Engineer: What surface does this binder cover? The target is a BolA family transcriptional regulator from Alphaproteobacteria, and the design is a 94-residue minibinder.

Target sequence: MTVRDTITKKLSEAFAPESLDVADESHLHEGHAGHRPGGETHFRVYIVSKAFEGKTRVDRHRMINTLLAPELSGSVHALAIHAHAPGENSRRPAPAEACKH

Starting binder: PTFPDVMRDRVELTGMVPYYGLHIESADEERAVIKARVPASRRMMDLLRAIFEDAALAAYEETGRRYRLRIEPRPAGGGLADVTITLTRLSPNQ

Predicted starting complex, target first:
């Protein structure tokens, strides 16, 4: 089971997300061939879940990092998290935030 | 939590401390300076930007203050960069 598959499974089981995207960005940072054993080191997570309703960005970050602590202490060197509750995506933030994303 | 507290959470909970030496050099209510040595690539800078843009939004949620993010890489040899990440409080009307 890949590191990406492990992260995806853990997030799915813990948060039952409406939307989940786990992107391995390692090959874009280090120039590694796609089959290298240590190549799954940099991830970006987009997740939408009701589990985040009423939670601050600090809380959500802590919830996800606590869940993924084994991976973060092992092979994962960097993790960017975009965690939202349902309905937050329908209330778009200021244009500056939306401009680059 | 205070602005420095938010920054400590984001630095300590990213997973980058042991691999890239990510650490807070200084932090008070006006400014946080964070340092790391990372691969010198555009994608690494984009990842750092994603992490600390969310941290600035978290800081706004917790404190009501807006912070400007700046990421400044400096070549360090061997395909690495020394990165200074700065979040600075915006004055009203900025």
């Amino acid at each position: 089971m890949t590191v990406r598959d492990t992260i995806t499974k853990k997030l799915s089981e813990a948060f039952a997300p409406e939307s989940l995207d786990v992107a391995d960005e390692s090959h874009l940072h280090e120039g590694h061939a796609g089959h290298r054993p240590g190549g799954e080191t940099h991830f970006r997570v987009y997740i939408v879940s009701k589990a985040f309703e009423g939670k601050t960005r600090v809380d959500r970050h802590r919830m996800i990092n606590t869940l993924l602590a084994p991976e973060l202490s092992g092979s994962v060197h960097a993790l960017a998290i975009h965690a939202h509750a349902p309905g937050e995506n329908s209330r778009r933030p200021a244009p500056a935030e939306a401009c680059k994303h | 939590p205070t602005f420095p507290d938010v920054m400590r959470d984001r630095v300590e909970l990213t997973g980058m401390v042991p691999y890239y030496g990510l650490h807070i050099e200084s932090a008070d209510e006006e400014r946080a300076v964070i340092k790391a040595r990372v691969p010198a690539s555009r994608r690494m800078m984009d990842l750092l930007r994603a992490i600390f843009e969310d941290a600035a939004l978290a800081a706004y949620e917790e404190t009501g203050r807006r912070y400007r993010l700046r990421i400044e890489p400096r070549p360090a040899g061997g395909g690495l960069a020394d990165v200074t990440i700065t979040l600075t409080r915006l004055s009203p009307n900025q």

Analyst: It covers a helical face rich in arginine, together with neighbouring strands that carry histidines and nonpolar residues. Every structure and binding effect discussed here is computed, and none is measured.

Engineer: The first step is R10M, in the binder's first helix. Arg10 hydrogen-bonds to the backbone of target Arg57 and rests on target His61. What happens?

Analyst: Computed binding goes up sharply, making this the incumbent, the best design so far and the base for further swaps. Met10 lies against target Val58 and His61, and binder Thr14 gains a backbone hydrogen bond with target Leu79. A flexible, uncharged side chain probably suits this positively charged helix better.

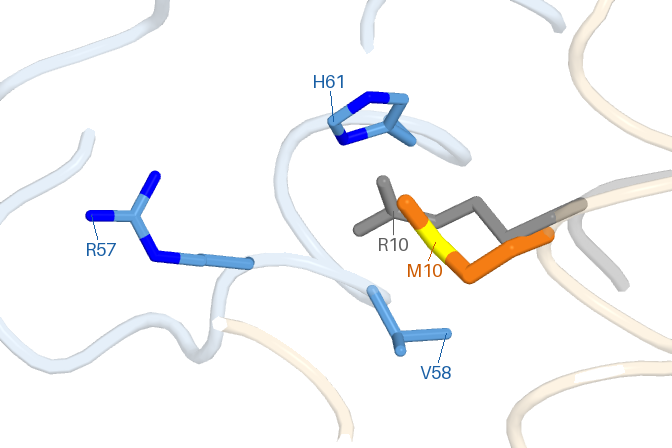
R10M beside target Arg57, Val58 and His61, with the old side chain gray, the new one orange and target residues blue. The close-ups each come from a single predicted structure, whose polar contacts are dashed; some don't hold up in repeat predictions, and the text doesn't count them.

Engineer: In the binder's third helix, Ala58 sits against target Arg57. What does A58Q do?

Analyst: Predicted affinity decreases greatly. No reliable bound arrangement emerges, so there are no new contacts to interpret. Glutamine may simply be too large for the space.

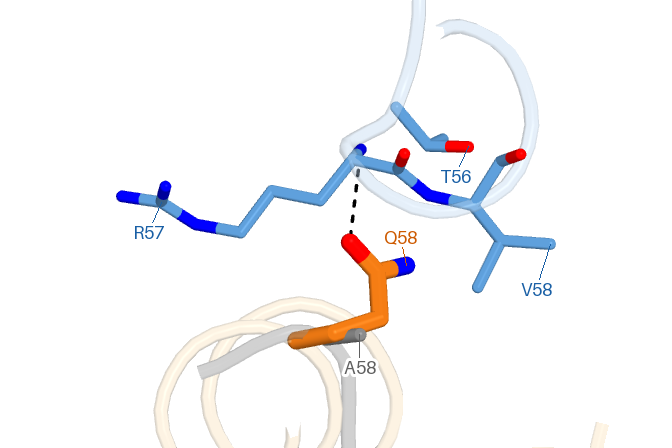
A58Q with target Thr56, Arg57 and Val58.

Engineer: And Y19K, in the second helix? Binder Tyr19 leans on target His77 and hydrogen-bonds to the backbone of target Gly74.

Analyst: Computed binding is about level, so the incumbent stays. Lys19 keeps the His77 contact without the hydrogen bond, which suggests that bond is dispensable.

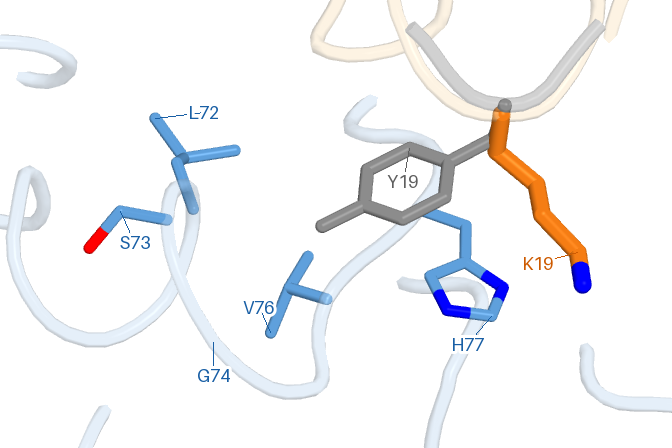
Y19K near target Gly74 and His77.

Engineer: Ile51, in the binder's third helix, nestles against target Leu79 and Ala80. How does I51K fare?

Analyst: It is far inferior by the score. Lys51 hydrogen-bonds to the Leu79 backbone, but binder Thr14 loses its own bond there, and binder Tyr20 and Met44 stop packing against target His42. Placing a charge on this nonpolar patch probably costs more than the new bond returns.

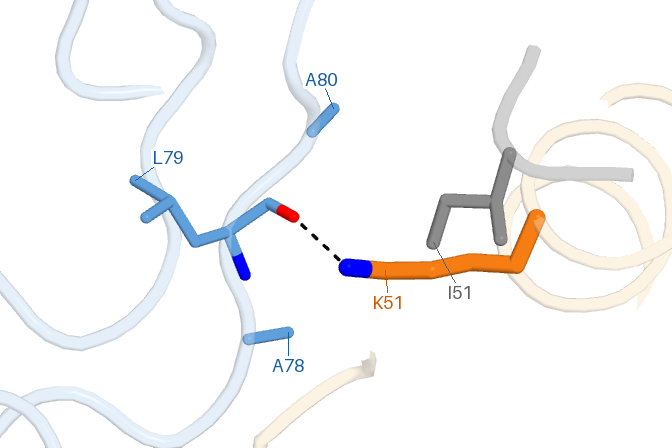
I51K with target Ala78, Leu79 and Ala80.

Engineer: Back to binder Tyr19 and its contacts with target Gly74 and His77. What about Y19S?

Analyst: Predicted affinity hardly moves, and tyrosine stays. Ser19 touches His77 and hydrogen-bonds to its backbone. With both lysine and serine tolerated, the aromatic ring appears unnecessary here.

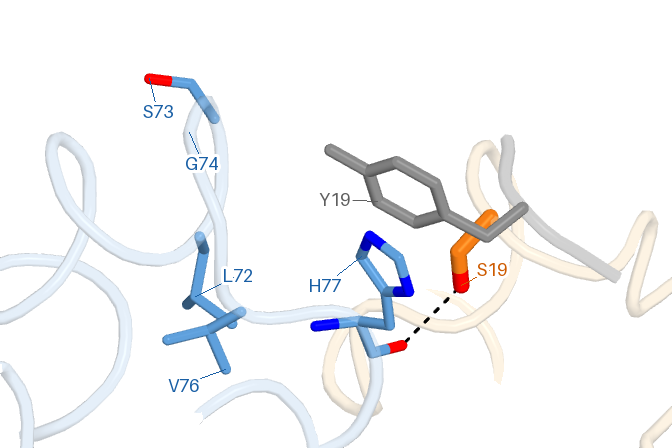
Y19S near target Gly74 and His77.

Engineer: L57Y changes a third-helix leucine that lies along target Arg57. What is the result?

Analyst: Computed binding goes down. Binder Tyr57 still lies along that arginine, so the contacts do not explain the loss.

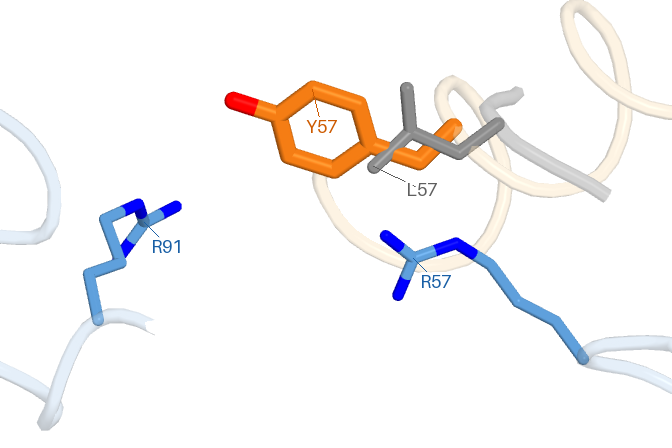
L57Y with target Arg57 and Arg91.

Engineer: Tyr20, in the binder's second helix, touches target His42 and His77 and hydrogen-bonds to His42. What follows from Y20K?

Analyst: A large decrease in predicted affinity. Lys20 only grazes His42, and the hydrogen bond and His77 contact are gone. Unlike its neighbour, this tyrosine seems important, probably because it offers the histidines both a flat ring and a hydroxyl.

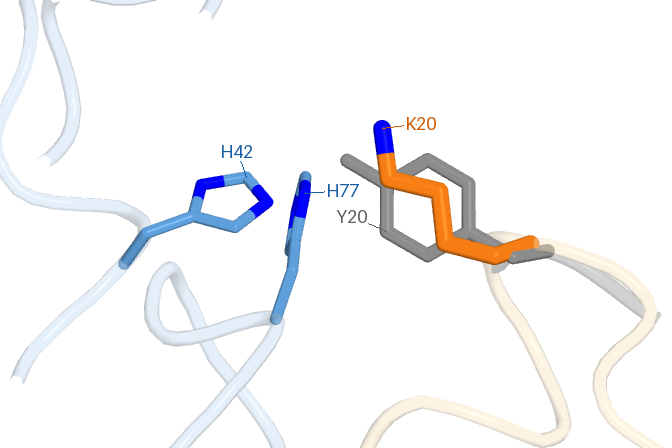
Y20K beside target His42 and His77.

Engineer: Ala50, in the binder's third helix, scarcely reaches target Arg44 and His82. How does A50Y compare?

Analyst: It is about even by the score and is not kept. Tyr50 meets target Ala80, Ile81 and His82, hydrogen-bonding to His82 and the Ile81 backbone. However, the binder shifts: its Met44 and Leu47 leave target His42, and its Ile51 leaves Ala80. The gains and losses plausibly cancel.

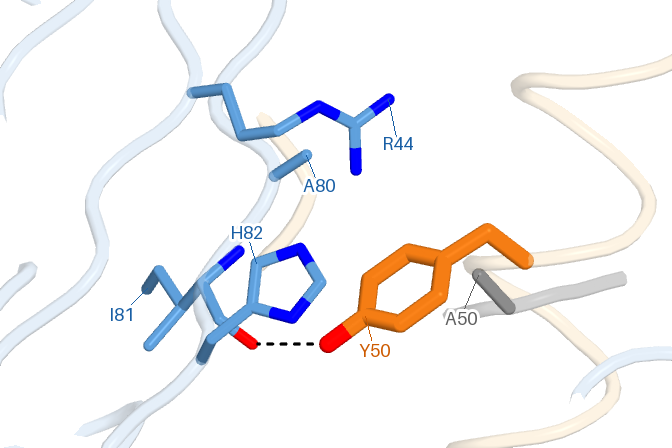
A50Y with target Arg44, Ala80, Ile81 and His82.

Engineer: In the incumbent's first helix, Val6 only brushes target Val58. What does V6E bring?

Analyst: Computed binding goes down steeply. Glu6 now presses on Val58, while binder Met44 loses target His42 and binder Glu61 loses its hydrogen bond to the target Arg57 backbone. A carboxylate against a nonpolar side chain may give up water without finding a partner.

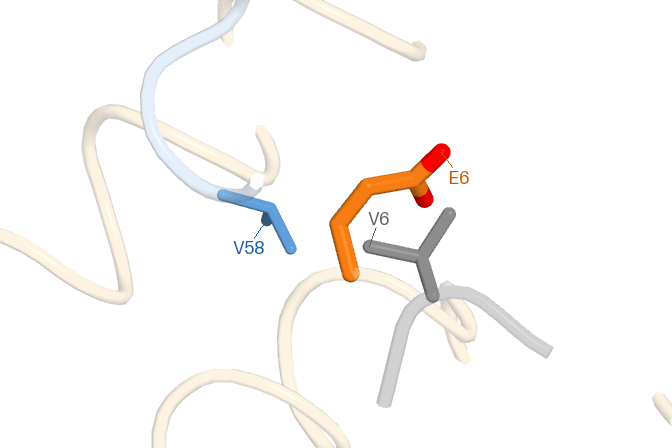
V6E beside target Val58.

Engineer: Leu13, also in that binder helix, fits against target His61, Arg62 and Asn65, and its backbone hydrogen-bonds to Asn65. What about L13F?

Analyst: Predicted affinity is essentially unchanged, so leucine remains. Phe13 makes the same contacts, suggesting there is room for a larger hydrophobic group but little benefit from it.

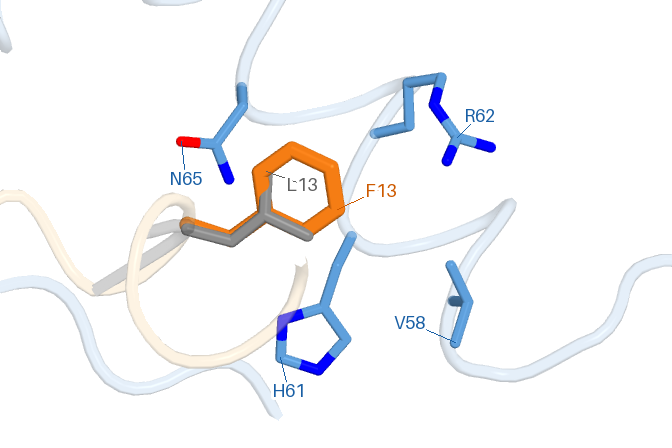
L13F with target His61, Arg62 and Asn65.

Engineer: Asp54, in the binder's third helix, forms a salt bridge with target Arg57 and a hydrogen bond with target His61. How does D54T turn out?

Analyst: Computed binding holds roughly steady, and the incumbent stands. Thr54 loses both interactions and only skims the target. Aspartate's polar contacts may barely repay the cost of shedding water.

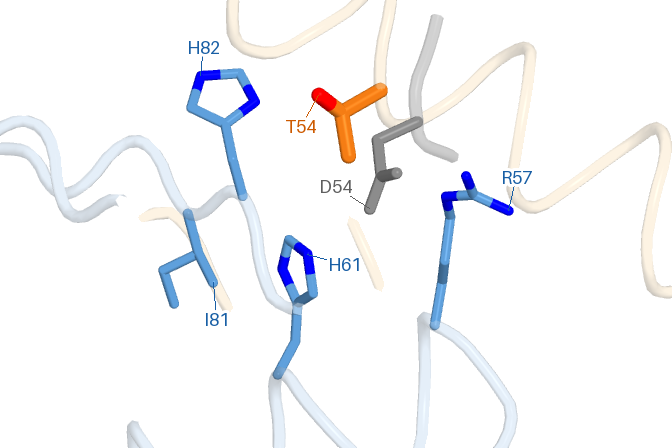
D54T among target Arg57, His61, Ile81 and His82.

Engineer: The next step is L13Q, again at the binder leucine facing target His61, Arg62 and Asn65. What is predicted?

Analyst: By the score, it is greatly inferior. Gln13 keeps those contacts and even adds a hydrogen bond to the Arg62 backbone. Since phenylalanine is tolerated, the likely problem is polarity where the site prefers a hydrophobic surface.

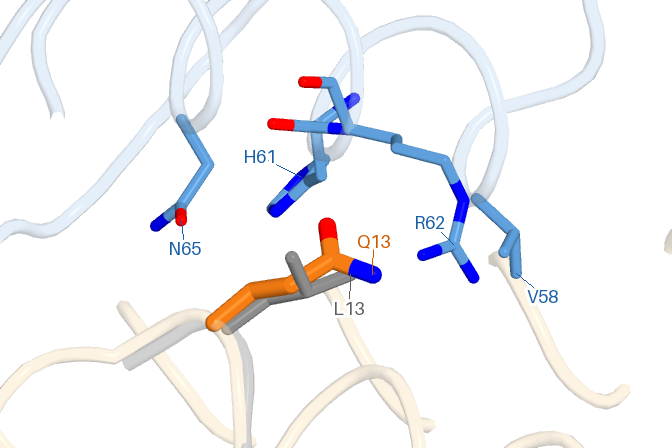
L13Q with target His61, Arg62 and Asn65.

Engineer: And D54E, at the binder aspartate that pairs with target Arg57 and His61?

Analyst: Predicted affinity increases, and D54E joins R10M in the incumbent. Glu54 keeps the Arg57 salt bridge and exchanges the His61 bond for a hydrogen bond and packing with target His82. Binder Glu61 gives up its own salt bridge with Arg57 and meets target Thr56. Given the neutral threonine result, the gain probably comes from the longer reach to His82.

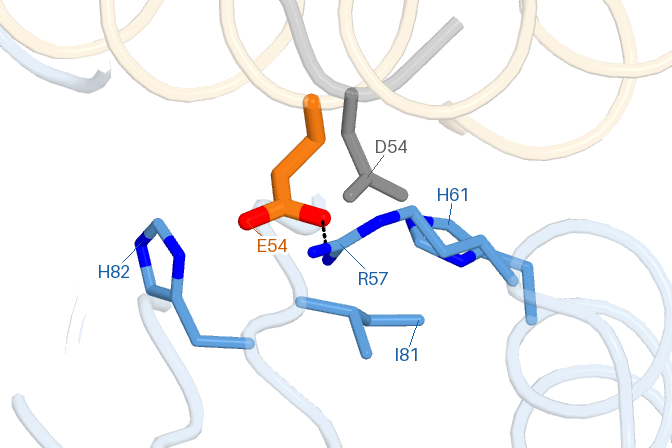
D54E among target Arg57, His61, Ile81 and His82.

Engineer: Glu62, further along the binder's third helix, has only glancing contact with target Thr56 and Val58. What does E62S do?

Analyst: It leaves computed binding much the same and is not carried forward. Ser62 has no lasting contact with the target, so this position looks peripheral.

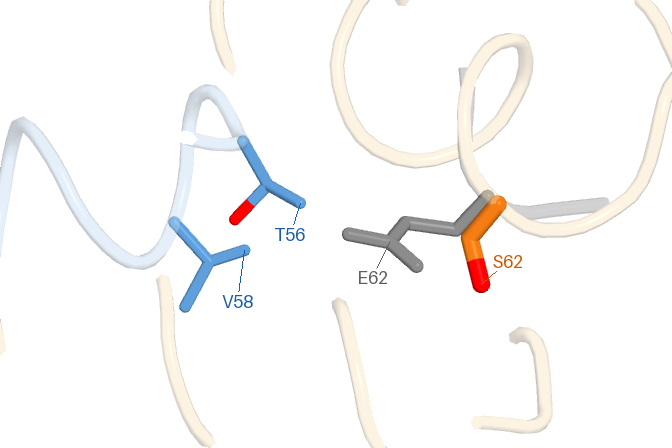
E62S near target Thr56 and Val58.

Engineer: Binder Met10 rests on target Val58 and His61. How does M10H fare?

Analyst: Predicted affinity decreases. His10 loses Val58 and hardly reaches His61. A rigid, more polar ring probably cannot follow this surface as methionine does.

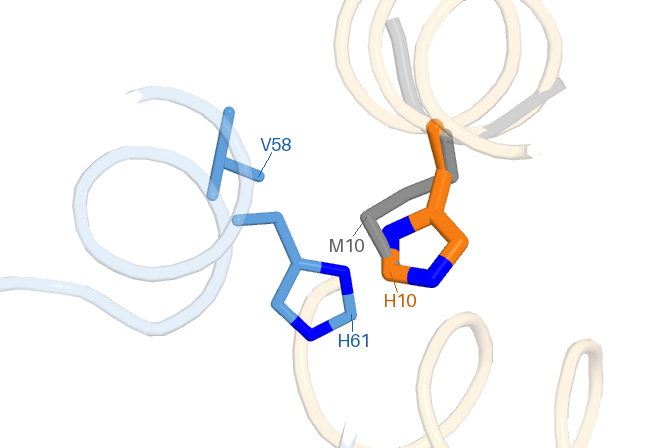
M10H beside target Val58 and His61.

Engineer: What of L13V, where binder Leu13 covers target His61, Arg62 and Asn65?

Analyst: Computed binding goes down a long way. Val13 touches the same residues, so the contacts alone give no explanation. Being nonpolar is apparently insufficient: valine is shorter, and its branching next to the backbone is less favorable in a helix.

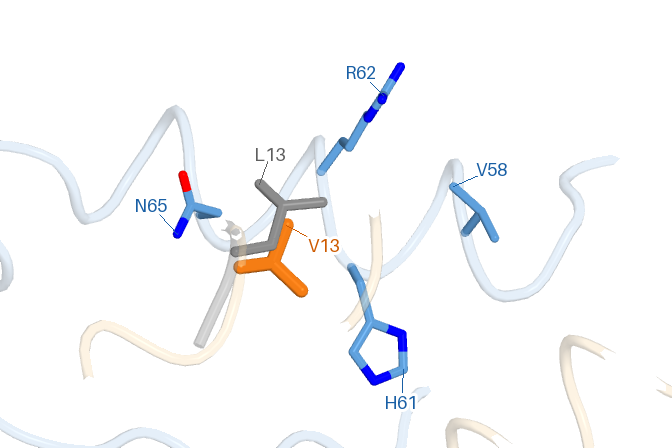
L13V with target His61, Arg62 and Asn65.

Engineer: M10R restores the starting residue, now alongside binder Glu54, replacing the methionine on target Val58 and His61. What happens?

Analyst: The result is far inferior by the score. Arg10 regains its bond to the target Arg57 backbone but loses Val58. The backbone hydrogen bonds from binder Leu13 to target Asn65 and from binder Thr14 to target Leu79 also disappear. This supports the idea that methionine helps seat the first helix.

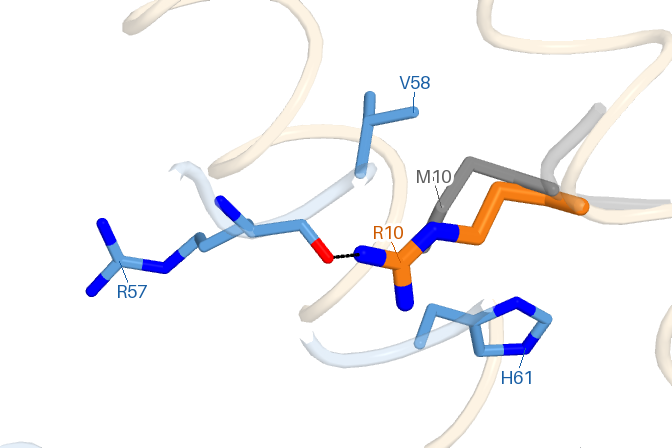
M10R beside target Arg57, Val58 and His61.

Engineer: How about L13T, replacing the binder leucine that meets target His61, Arg62 and Asn65?

Analyst: There is a decrease in predicted affinity. Thr13 keeps His61 and Asn65 but loses Arg62, consistent with a need for hydrophobic bulk. The binder also shifts, and its Met16 gains a backbone hydrogen bond with target His77, which may explain why the penalty is milder than valine's.

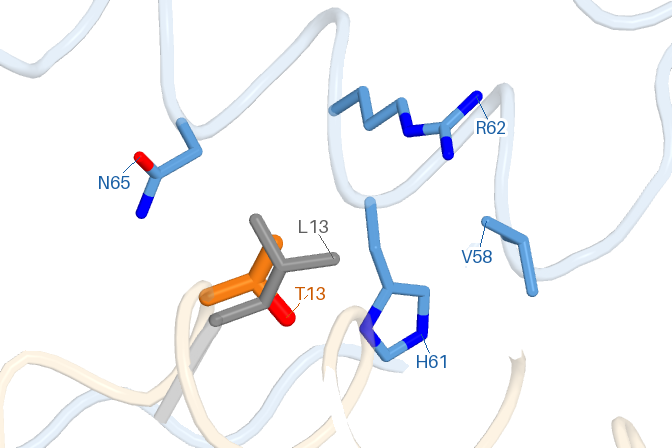
L13T with target His61, Arg62 and Asn65.

Engineer: Leu69, in the binder's third strand, makes no consistent contact with the target. What does L69V do?

Analyst: Computed binding stays about where it is, and so the incumbent remains. Val69 makes no consistent contact either, which probably explains the indifference.

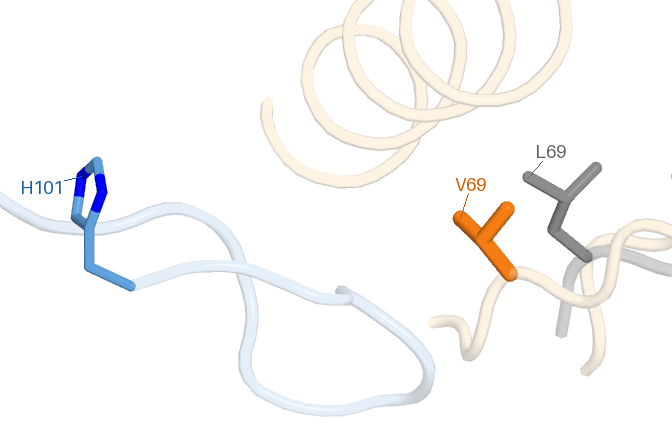
L69V with target His101.

Engineer: Which design is best overall?

Analyst: The one carrying R10M and D54E. Its predicted affinity is far above the starting design's, and its interface is modelled with confidence.

Final binder: PTFPDVMRDMVELTGMVPYYGLHIESADEERAVIKARVPASRRMMDLLRAIFEEAALAAYEETGRRYRLRIEPRPAGGGLADVTITLTRLSPNQ

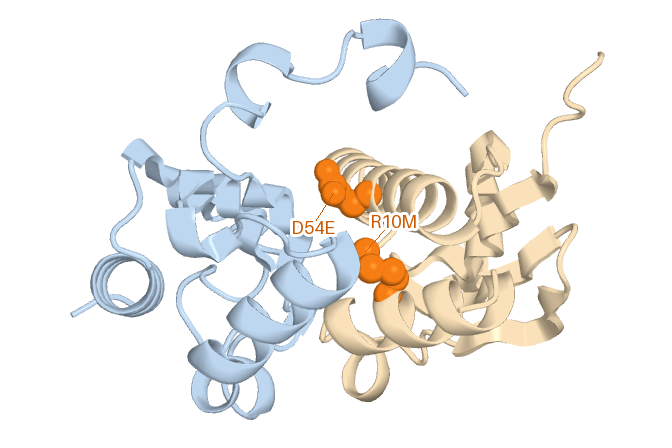
The whole final complex, with the target pale blue, the binder pale orange and the side chains changed by R10M and D54E as orange spheres.

Engineer: So what does this target want from a binder?

Analyst: Along the target helix, the predictions favor sizeable hydrophobic side chains: methionine at binder position 10, against target Val58 and His61, and leucine or phenylalanine at 13. Over the target strands, they favor binder Ile51 on Leu79 and Ala80, and binder Tyr20 on His42 and His77. At binder position 54, they prefer glutamate, long enough to link target Arg57 and His82.

They disfavor the charged replacements tried at binder positions 6, 10, 20 and 51, histidine at 10, short or polar residues at 13, and the bulkier replacements at 57 and 58, next to target Arg57. Binder positions 19, 50, 62 and 69 tolerate the swaps tried without benefiting. An added hydrogen bond is a poor trade in these predictions when it costs a well-fitted hydrophobic side chain.